User: The target is a DUF3253 domain-containing protein from Bradyrhizobium, or possibly one domain of it, and the binder is an antibody Fv.

Target sequence: MTNETPGEAPTFDSTLRWDEVELPSPIAESDLDDVLFSVMQPQWRKTAMILVKADERCRERSWPIGLAVLAARVQALAEAGRIDHQGELRYWRFSEVRLKP

Starting Fv: VH: QVQLVQSGAEVKKPGASVKVSCKAFGYTSTNYLIHWVRQAPGQGLEWVGWIYPKKGITRYAQKFQGRVTMTRDTSISTAYMELSRLRSDDTAVYYCARDTEGIDDILASWGQGTMVTVSS VL: DIQMTQSPSSVSASVGDRVTIACQASQYIFNDLNWYQQRPGKAPQLLIYAASNLHSGVPSRFSGSGSGTDFTLTINSLQPEDFATYYCQQSNSTPTTFGGGTKLEIK

The predicted pose of the binder on its target:
């Protein structure tokens, strides 16, 4: 299931925060983190690419996890200092993330 | 199907500026990036930058910072690239290209190219 | 910036041959690699995206493989219209960068 409505232009940003998210059982926060880390690397990668690739992996697992939820988790990981970021993470096409060395 | 049509060839003297246009036909969403890529005669492809037409946000290759300006007019689905202080090694074909929706930098549609010749 | 190294810089082959073209990234880029064909006097055209996916309308004799740092474009049963220059390009990070190109000449 896509996170985009057919016929509407996607915006590639979100204001959803992690503390507003309730994950559907049995998906744990650590399960989502494993997916996100699997599409990151020590070198910079565009945030939008991270989110699209993580969304694909969630869909392969039949997890009802959308792009906004994934973006909220990326923001939380960055705020917690578990990943590096540059640019404004809210704007997925104009920011990058990487795993900490 | 998106088709990109560029403005015609230009001949310029060193020190001048050139402005190349790229008009999109077909599906005219502003959510795509428009990239500019150049190719000097007999040489490979060199990325110049992109513009996000919806918000006018740009990113330029460091080599062109300070000499290139990318703009757009969404009312006529047209992007522009202006390169200033031209020198002979700016002689190249300048292409515009549109990325695929949702995955940046995959250049699915290309304009026909605009030859810019810089000579004294 | 990510450097993309293509090899060989040129290759001569006959109609019907199988040709492979290599592309190496200076760092890990997952499958964020794309291939373009440029016929003489024409704009580049997307052939393959995300390492292995054929773009719409591309003949099945073209295929791509690889991940990480080492990637390959393969043309099976080379046709006369395949005379062109081929470029790889990484879409992993900004700035996007291209390989130096591989010129394919038909003998």
């Amino acid at each position: 299931m896509t996170n985009e409505t057919p016929g509407e232009a996607p915006t590639f940003d979100s204001t959803l925060r992690w503390d507003e998210v309730e994950l559907p059982s049995p998906i744990a926060e650590s399960d989502l983190d494993d997916v996100l880390f699997s599409v990151m690397q020590p070198q910079w990668r565009k945030t939008a690419m991270i989110l699209v690739k993580a969304d694909e992996r969630c869909r392969e697992r039949s997890w009802p996890i959308g792009l906004a939820v994934l973006a909220a988790r990326v923001q939380a990981l960055a705020e917690a200092g578990r990943i590096d970021h540059q640019g404004e993470l809210r704007y997925w096409r104009f920011s990058e993330v990487r795993l900490k060395p | 199907q998106v088709q990109l049509v560029q403005s015609g060839a230009e001949v310029k003297k060193p020190g001048a500026s050139v402005k190349v246009s790229c008009k999109a036909f077909g599906y005219t969403s502003t959510n795509y990036l428009i990239h500019w890529v150049r190719q000097a005669p007999g040489q490979g492809l060199e990325w110049v930058g992109w513009i996000y037409p919806k918000k006018g946000i740009t990113r330029y290759a460091q080599k062109f910072q300070g000499r290139v300006t990318m703009t757009r007019d969404t009312s006529i689905s047209t992007a522009y690239m202006e390169l200033s202080r031209l020198r002979s090694d700016d002689t190249a074909v300048y292409y515009c290209a549109r990325d695929t929706e949702g995955i940046d930098d995959i250049l699915a549609s290309w304009g026909q190219g605009t030859m810019v010749t810089v000579s004294s | 910036d990510i450097q993309m190294t293509q090899s060989p810089s040129s290759v001569s082959a006959s109609v019907g041959d199988r040709v492979t073209i290599a592309c190496q990234a200076s760092q890990y880029i997952f499958n964020d690699l794309n291939w373009y064909q440029q016929r003489p006097g024409k704009a580049p055209q997307l052939l393959i995206y995300a390492a292995s996916n054929l773009h719409s309308g591309v003949p099945s004799r073209f295929s791509g493989s690889g991940s990480g740092t080492d990637f390959t474009l393969t043309i099976n049963s080379l046709q006369p219209e395949d005379f062109a220059t081929y470029y790889c390009q990484q879409s992993n990070s900004t700035p996007t960068t291209f390989g130096g190109g591989t010129k394919l000449e038909i003998k």

What does the target site look like?

Expert: It is mostly loops, including Q41, Q43 to K46, Y91 and R93 to S95. Helical residues such as M49 and K53 and the strand residues Q86 and E96 also belong to it. Binder residues are marked VH or VL, and numbering runs sequentially along each chain, without an antibody scheme. All binding effects are estimated from computed structures, and none has been tested experimentally.

User: Say what VH L33H/K55L does to the interaction with the target.

Expert: It is predicted to tighten it, and this mutant becomes the parent, the design on which further mutations are made. The starting Fv has no reliable placement on the target. Now VH H33 hydrogen-bonds to the backbone of target R93, and VH L55 rests against target F94. Histidine offers a polar group and leucine suits an aromatic neighbor, but their contributions cannot be separated.

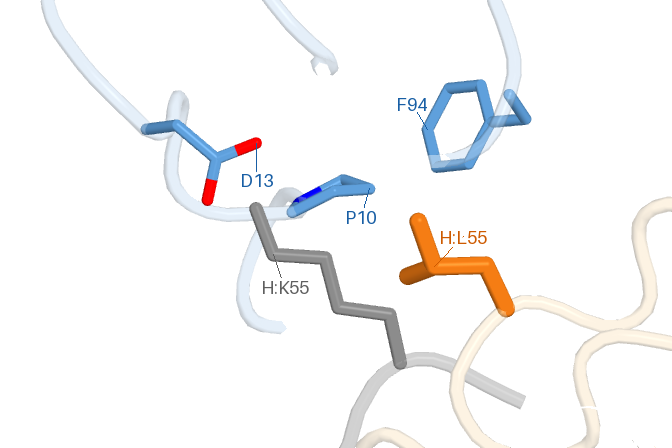
VH K55L near target P10, D13 and F94, with the old side chain gray, the new one orange and target residues blue. Each close-up shows one of several predicted models, with close polar atoms joined by dashes; the discussion ignores those that don't recur across predictions.

User: Should VL F30Y/N92D be avoided?

Expert: Yes, predicted binding drops, so the parent stays. In the parent, VL F30 lies against target V39 and R45, and VL N92 hydrogen-bonds to target Q41. With a hydroxyl and a negative charge added, the Fv can no longer be placed with confidence. Either mutation could be responsible.

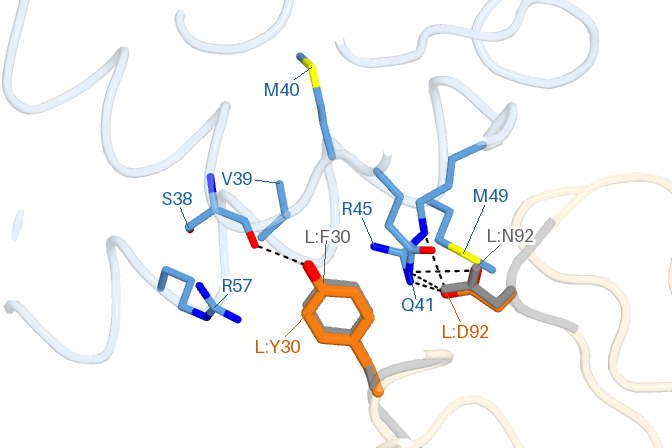
VL F30Y/N92D with target S38 to Q41, R45, M49 and R57.

User: If the VH I106Y mutant were made, would it lose grip on the target?

Expert: No, its modeled grip stays about the same, and the mutation is not kept. Neither side chain makes a lasting target contact from this CDR-H3 position, which may explain the indifference. Elsewhere, VH H33 gains packing with target R93 and VH D104 with target M49, to no clear benefit.

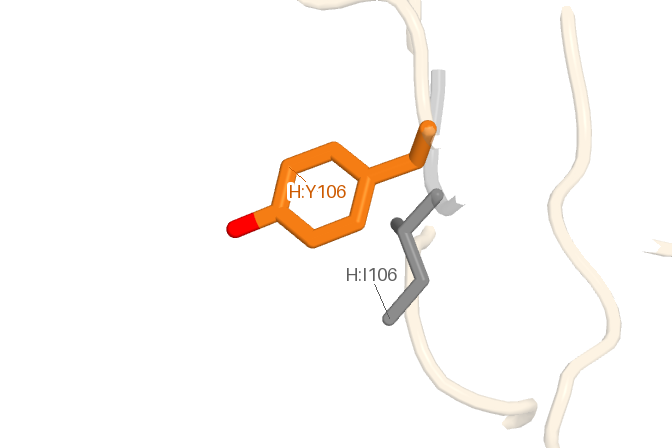
VH I106Y, with no target residue close enough to draw.

User: Where does VH G102A/D104L stand relative to the parent?

Expert: About level in predicted binding, so the parent stays. VH G102 has a backbone hydrogen bond to target K46, whereas alanine only grazes target R93. VH L104 packs against target M49, which the aspartate merely brushes.

As the Fv shifts, VH I103 meets target R93 and the VL S91 backbone bonds to target K46. Hydrogen bonds from VH E101 to target R93 and VL Q27 to target Q43 disappear, so the changes seem to cancel.

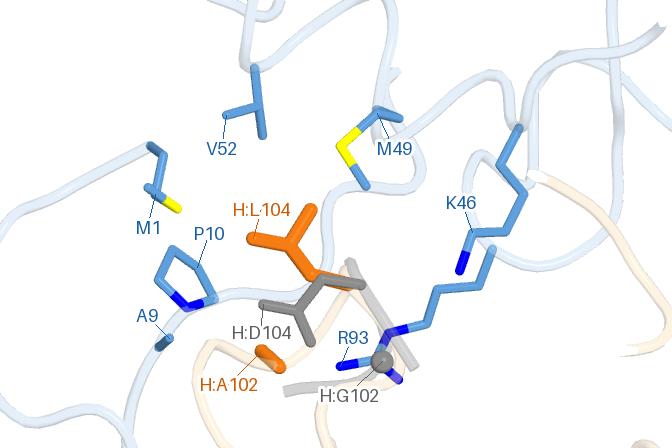
VH G102A/D104L near target K46, M49, V52 and R93, with the old binder laid onto the new pose.

User: Would VH G102Y/D105Q be a gain or a loss for binding?

Expert: A large predicted loss, and it is discarded. The parent holds target K46 through the VH G102 backbone and a salt bridge from VH D105, while the mutant has no dependable binding orientation. Glutamine removes the charge that pairs with the lysine, and tyrosine may crowd the loop. Either could account for the drop.

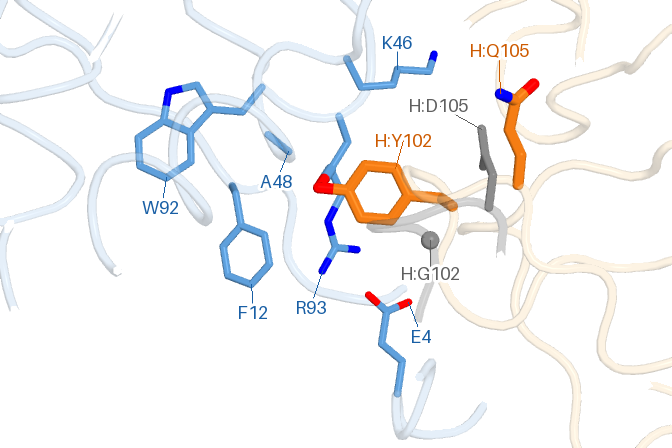
VH G102Y/D105Q with target F12, K46, A48, W92 and R93.

User: What does VL D32I do to the interaction?

Expert: It tightens the modeled interaction, giving a new parent. In CDR-L1, VL D32 forms salt bridges with target R45 and K53, and isoleucine trades them for packing against target M49. Covering that nonpolar methionine may be worth more than the ion pairs, which must compete with water.

The Fv also moves, which complicates that reading. VH I103 reaches target M49, the VH N31 backbone bonds to target R93, and VH L55 switches from target F94 to Y91. VH G102 lets go of target K46, and VL F30 of target V39.

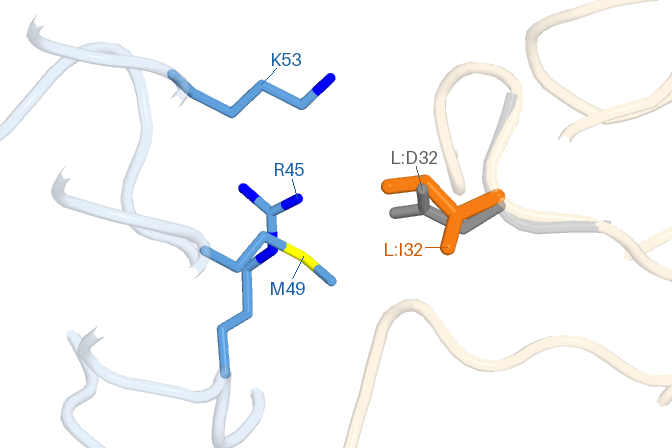
VL D32I with target R45, M49 and K53, the old binder superposed on the new pose.

User: Is VL F30D a mutation to avoid?

Expert: No, it boosts predicted binding greatly and joins the parent. VL F30 only leans on target R45, whereas aspartate forms salt bridges with target R45 and K53. These basic residues regain an acidic partner while VL I32 still covers target M49, so CDR-L1 now appears to satisfy both the charged and the nonpolar parts of this patch.

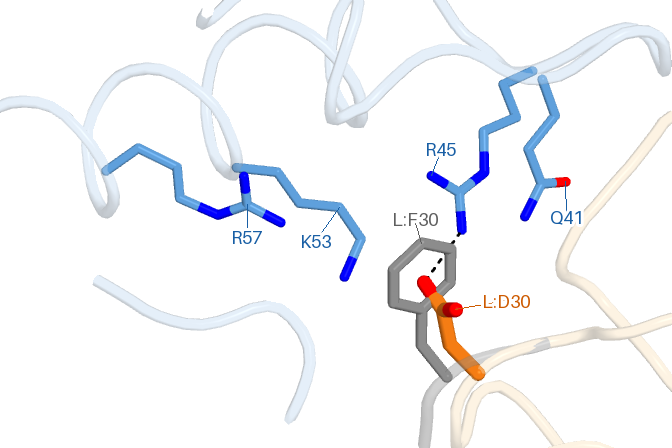
VL F30D with target Q41, R45, K53 and R57.

User: Would the VH N31S/E101D mutant lose grip?

Expert: Yes, its grip is expected to loosen sharply, so the parent stays. Both side chains get shorter. VH D101 keeps the backbone hydrogen bond to target R93, but VH S31 loses its own and scarcely touches that residue.

The Fv shifts, and target R93 also loses its salt bridge with VH D99 and its bond to the VH G102 backbone, while VH I103 leaves target V52. New backbone bonds from VH G102 to target K46 and VL Y28 to target Q43 apparently cannot compensate.

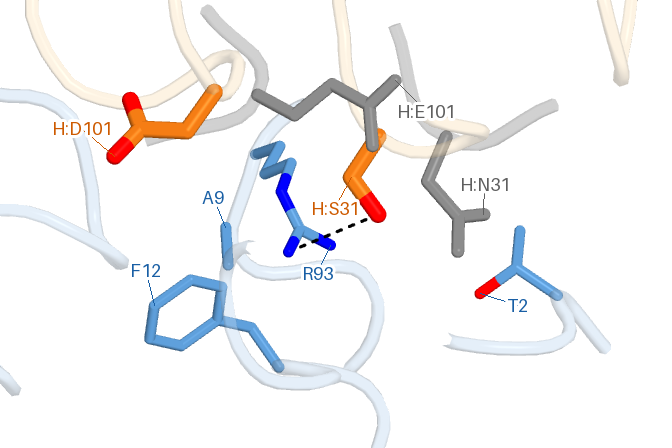
VH N31S/E101D with target T2, A9, F12 and R93.

User: Where does VL N92D on its own stand against the parent?

Expert: Far behind in predicted binding, and it is dropped. In CDR-L3, VL N92 hydrogen-bonds to target Q41 and R45. Aspartate makes a salt bridge with R45 but gives up Q41, and the Fv moves, bringing VH I103 against target F12. The amide can donate as well as accept hydrogen bonds, which probably suits this spot better than another charge.

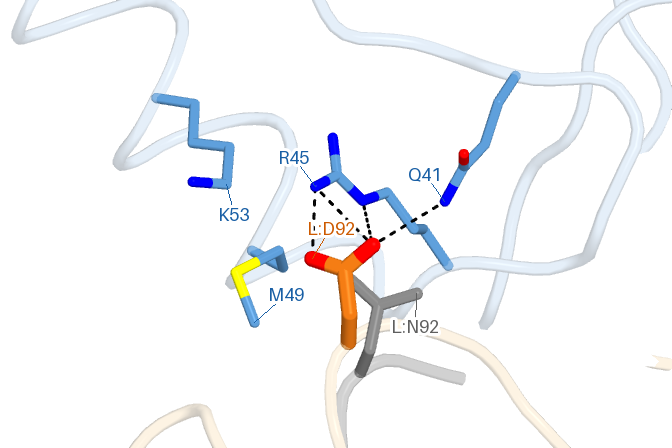
VL N92D with target Q41, R45, M49 and K53.

User: Is VL T94D a gain or a loss?

Expert: A large computed loss, so threonine stays. The main-chain hydrogen bond with target W44 survives, and aspartate adds a salt bridge to target K46, but it also presses against the like-charged target E96. That repulsion may unsettle the wider interface: VH R59 leaves target Q86, and VH D99 and G102 lose their bonds to target R93.

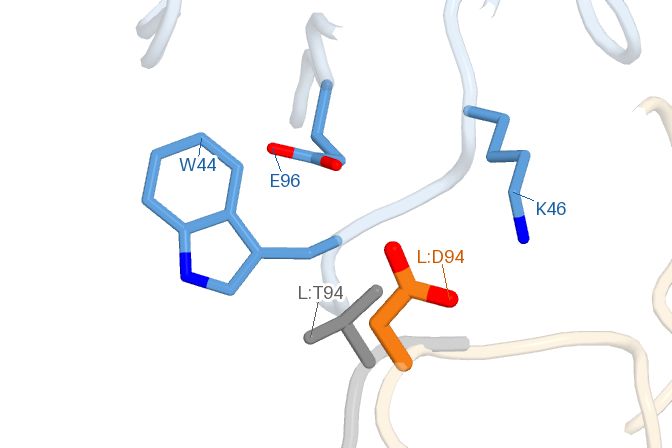
VL T94D with target W44, K46 and E96.

User: Say how VH Y32M/E101Y affects the interaction.

Expert: It is predicted to loosen it greatly and is not kept. VH Y32 lightly touches target R93 and F94, while methionine finds no stable contact. VH Y101 retains the backbone bond to target R93 and adds packing with target A9 and P10.

In the shifted complex, VH I103 meets target F12, and VL T94 packs and hydrogen-bonds with target E96. However, VH H33, D99 and G102 all lose their bonds to target R93, which likely outweighs those additions.

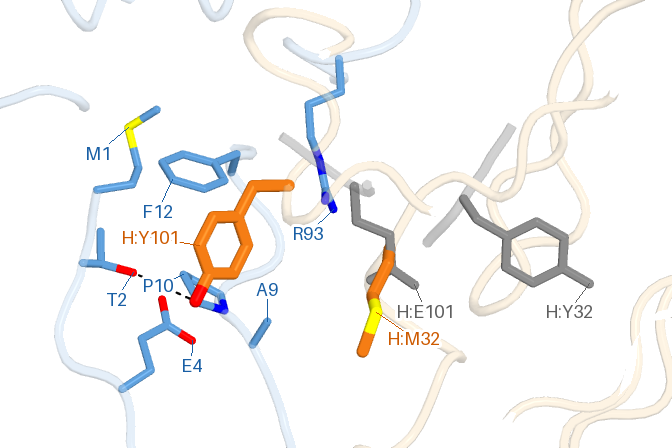
VH Y32M/E101Y near target A9, P10, F12 and R93.

User: Should VL N92E be avoided?

Expert: Yes, expected binding falls steeply, and the parent is unchanged. Asparagine bonds to target Q41 and R45, but the glutamate mutant has no placement reliable enough to read contacts from. Both acids fare badly here despite their different lengths, suggesting that the neutral amide is what matters.

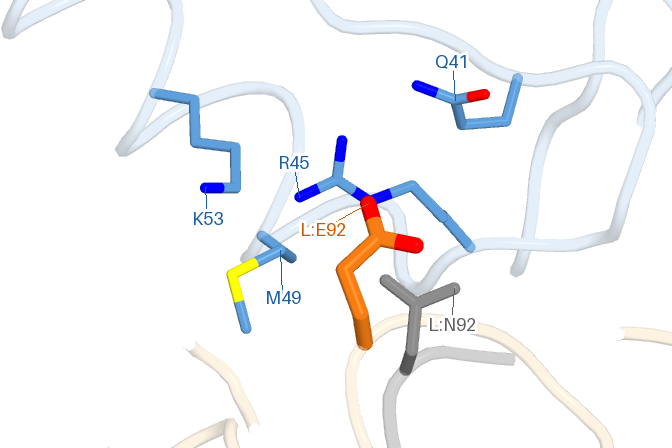
VL N92E with target Q41, R45, M49 and K53.

User: If VL T94A were made, would it lose grip?

Expert: Yes, its modeled grip loosens, so it is set aside. Alanine preserves the main-chain bond with target W44 and touches target E96, but VH R59 again loses its packing with target Q86. Threonine may help organize this region. Alanine costs less than aspartate, plausibly because it brings no negative charge to target E96.

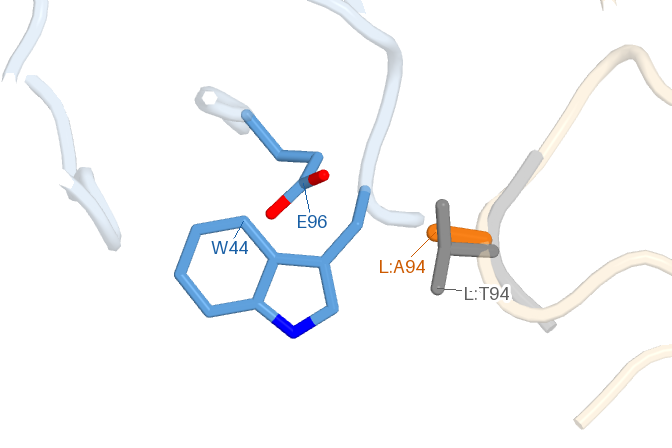
VL T94A with target W44 and E96.

User: How does VH L55Y stand relative to the parent?

Expert: Behind it in predicted binding, so leucine stays. From CDR-H2, VH L55 sits against target Y91, and tyrosine reaches both Y91 and F94. VL T94 also gains packing with target E96. The contacts do not explain the decline.

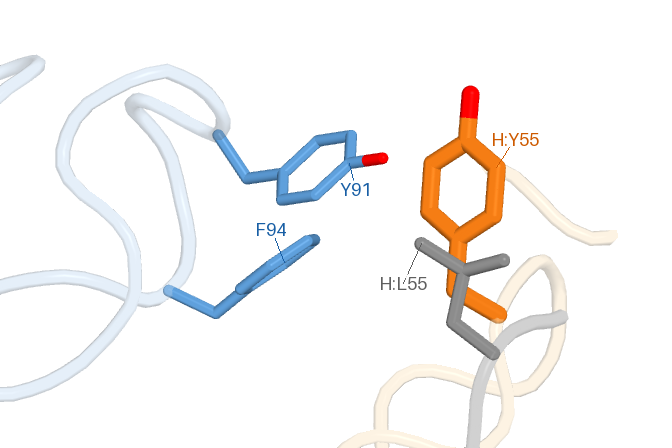
VH L55Y with target Y91 and F94.

User: Would VH R59K be a gain or a loss?

Expert: A large predicted loss, and arginine stays. Lysine keeps the salt bridge with target E96 but lacks arginine's packing against target Q86. The Fv shifts, VH H33 and G102 lose their hydrogen bonds to target R93, and VH L55 leaves target Y91. Charge alone seems insufficient, and arginine's broad, flat end may help set the orientation.

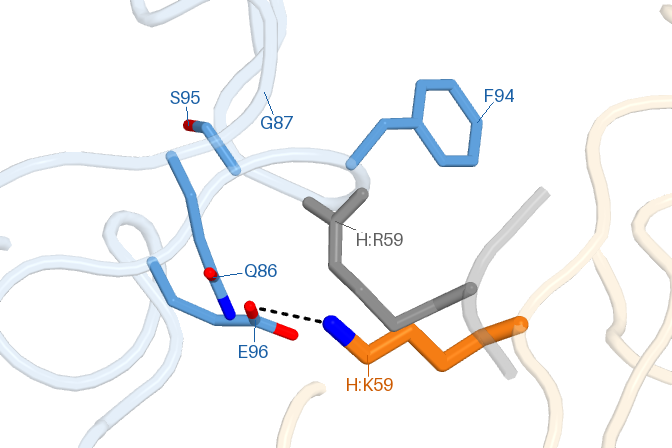
VH R59K with target Q86, G87, F94, S95 and E96.

User: What does VH I57L/VL I32F do to the interaction?

Expert: It tightens the predicted interaction, and both mutations are kept. VH L57, like the isoleucine it replaces, only skims target Y91 and F94. VL F32 continues to pack against target M49, and VL T94 gains contact with target E96. Aromatic rings often pair well with methionine, but neither mutation is tried alone, so the credit is unresolved.

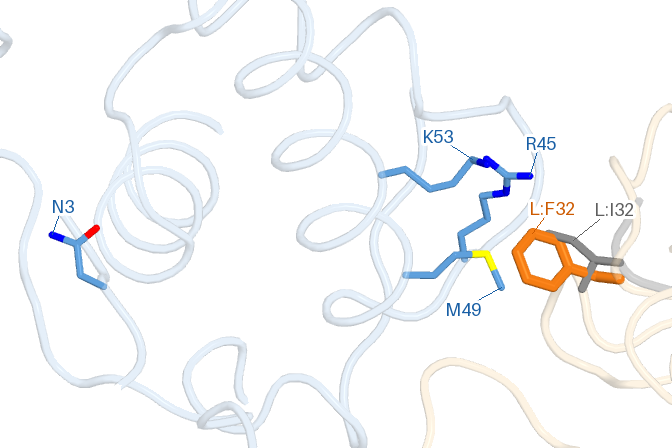
VL I32F with target N3, R45, M49 and K53.

User: Which design is best overall?

Expert: The one carrying VH L33H/K55L/I57L and VL F30D/D32F. Its predicted binding is far better than that of the starting Fv, and its interface is modeled with confidence.

Final Fv: VH: QVQLVQSGAEVKKPGASVKVSCKAFGYTSTNYHIHWVRQAPGQGLEWVGWIYPKLGLTRYAQKFQGRVTMTRDTSISTAYMELSRLRSDDTAVYYCARDTEGIDDILASWGQGTMVTVSS VL: DIQMTQSPSSVSASVGDRVTIACQASQYIDNFLNWYQQRPGKAPQLLIYAASNLHSGVPSRFSGSGSGTDFTLTINSLQPEDFATYYCQQSNSTPTTFGGGTKLEIK

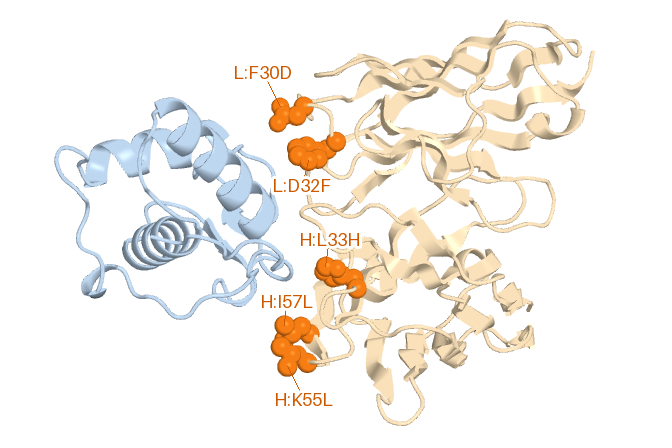
The whole final complex, target pale blue and binder pale orange, with side chains that differ from the start as orange spheres.

User: What does this target want from a binder?

Expert: The predictions favor a polar network around target R93, made of a salt bridge from VH D99, backbone bonds from VH N31 and G102, and VH H33 bonding to its main chain. They also favor an acid at VL 30 for target R45 and K53, and arginine at VH 59 for target Q86 and E96. The acidic VH D105 pairs with target K46, though its role is never isolated.

Nonpolar patches are met with nonpolar side chains. VL F32 covers target M49, VH I103 fits against target F12, A48, M49 and V52, VH W50 and Y52 meet target F94, and VH L55 meets target Y91. Along the target loop from Q41 to R45, the models favor neutral hydrogen bonding from VL N92 and the VL T94 backbone, joined by VL Q27 and the VL Y28 backbone.

They disfavor acids at VL 92, aspartate or alanine at VL 94, lysine at VH 59 and tyrosine at VH 55. Mutants that break up the network around target R93 show steep predicted losses, even when they gain contacts elsewhere.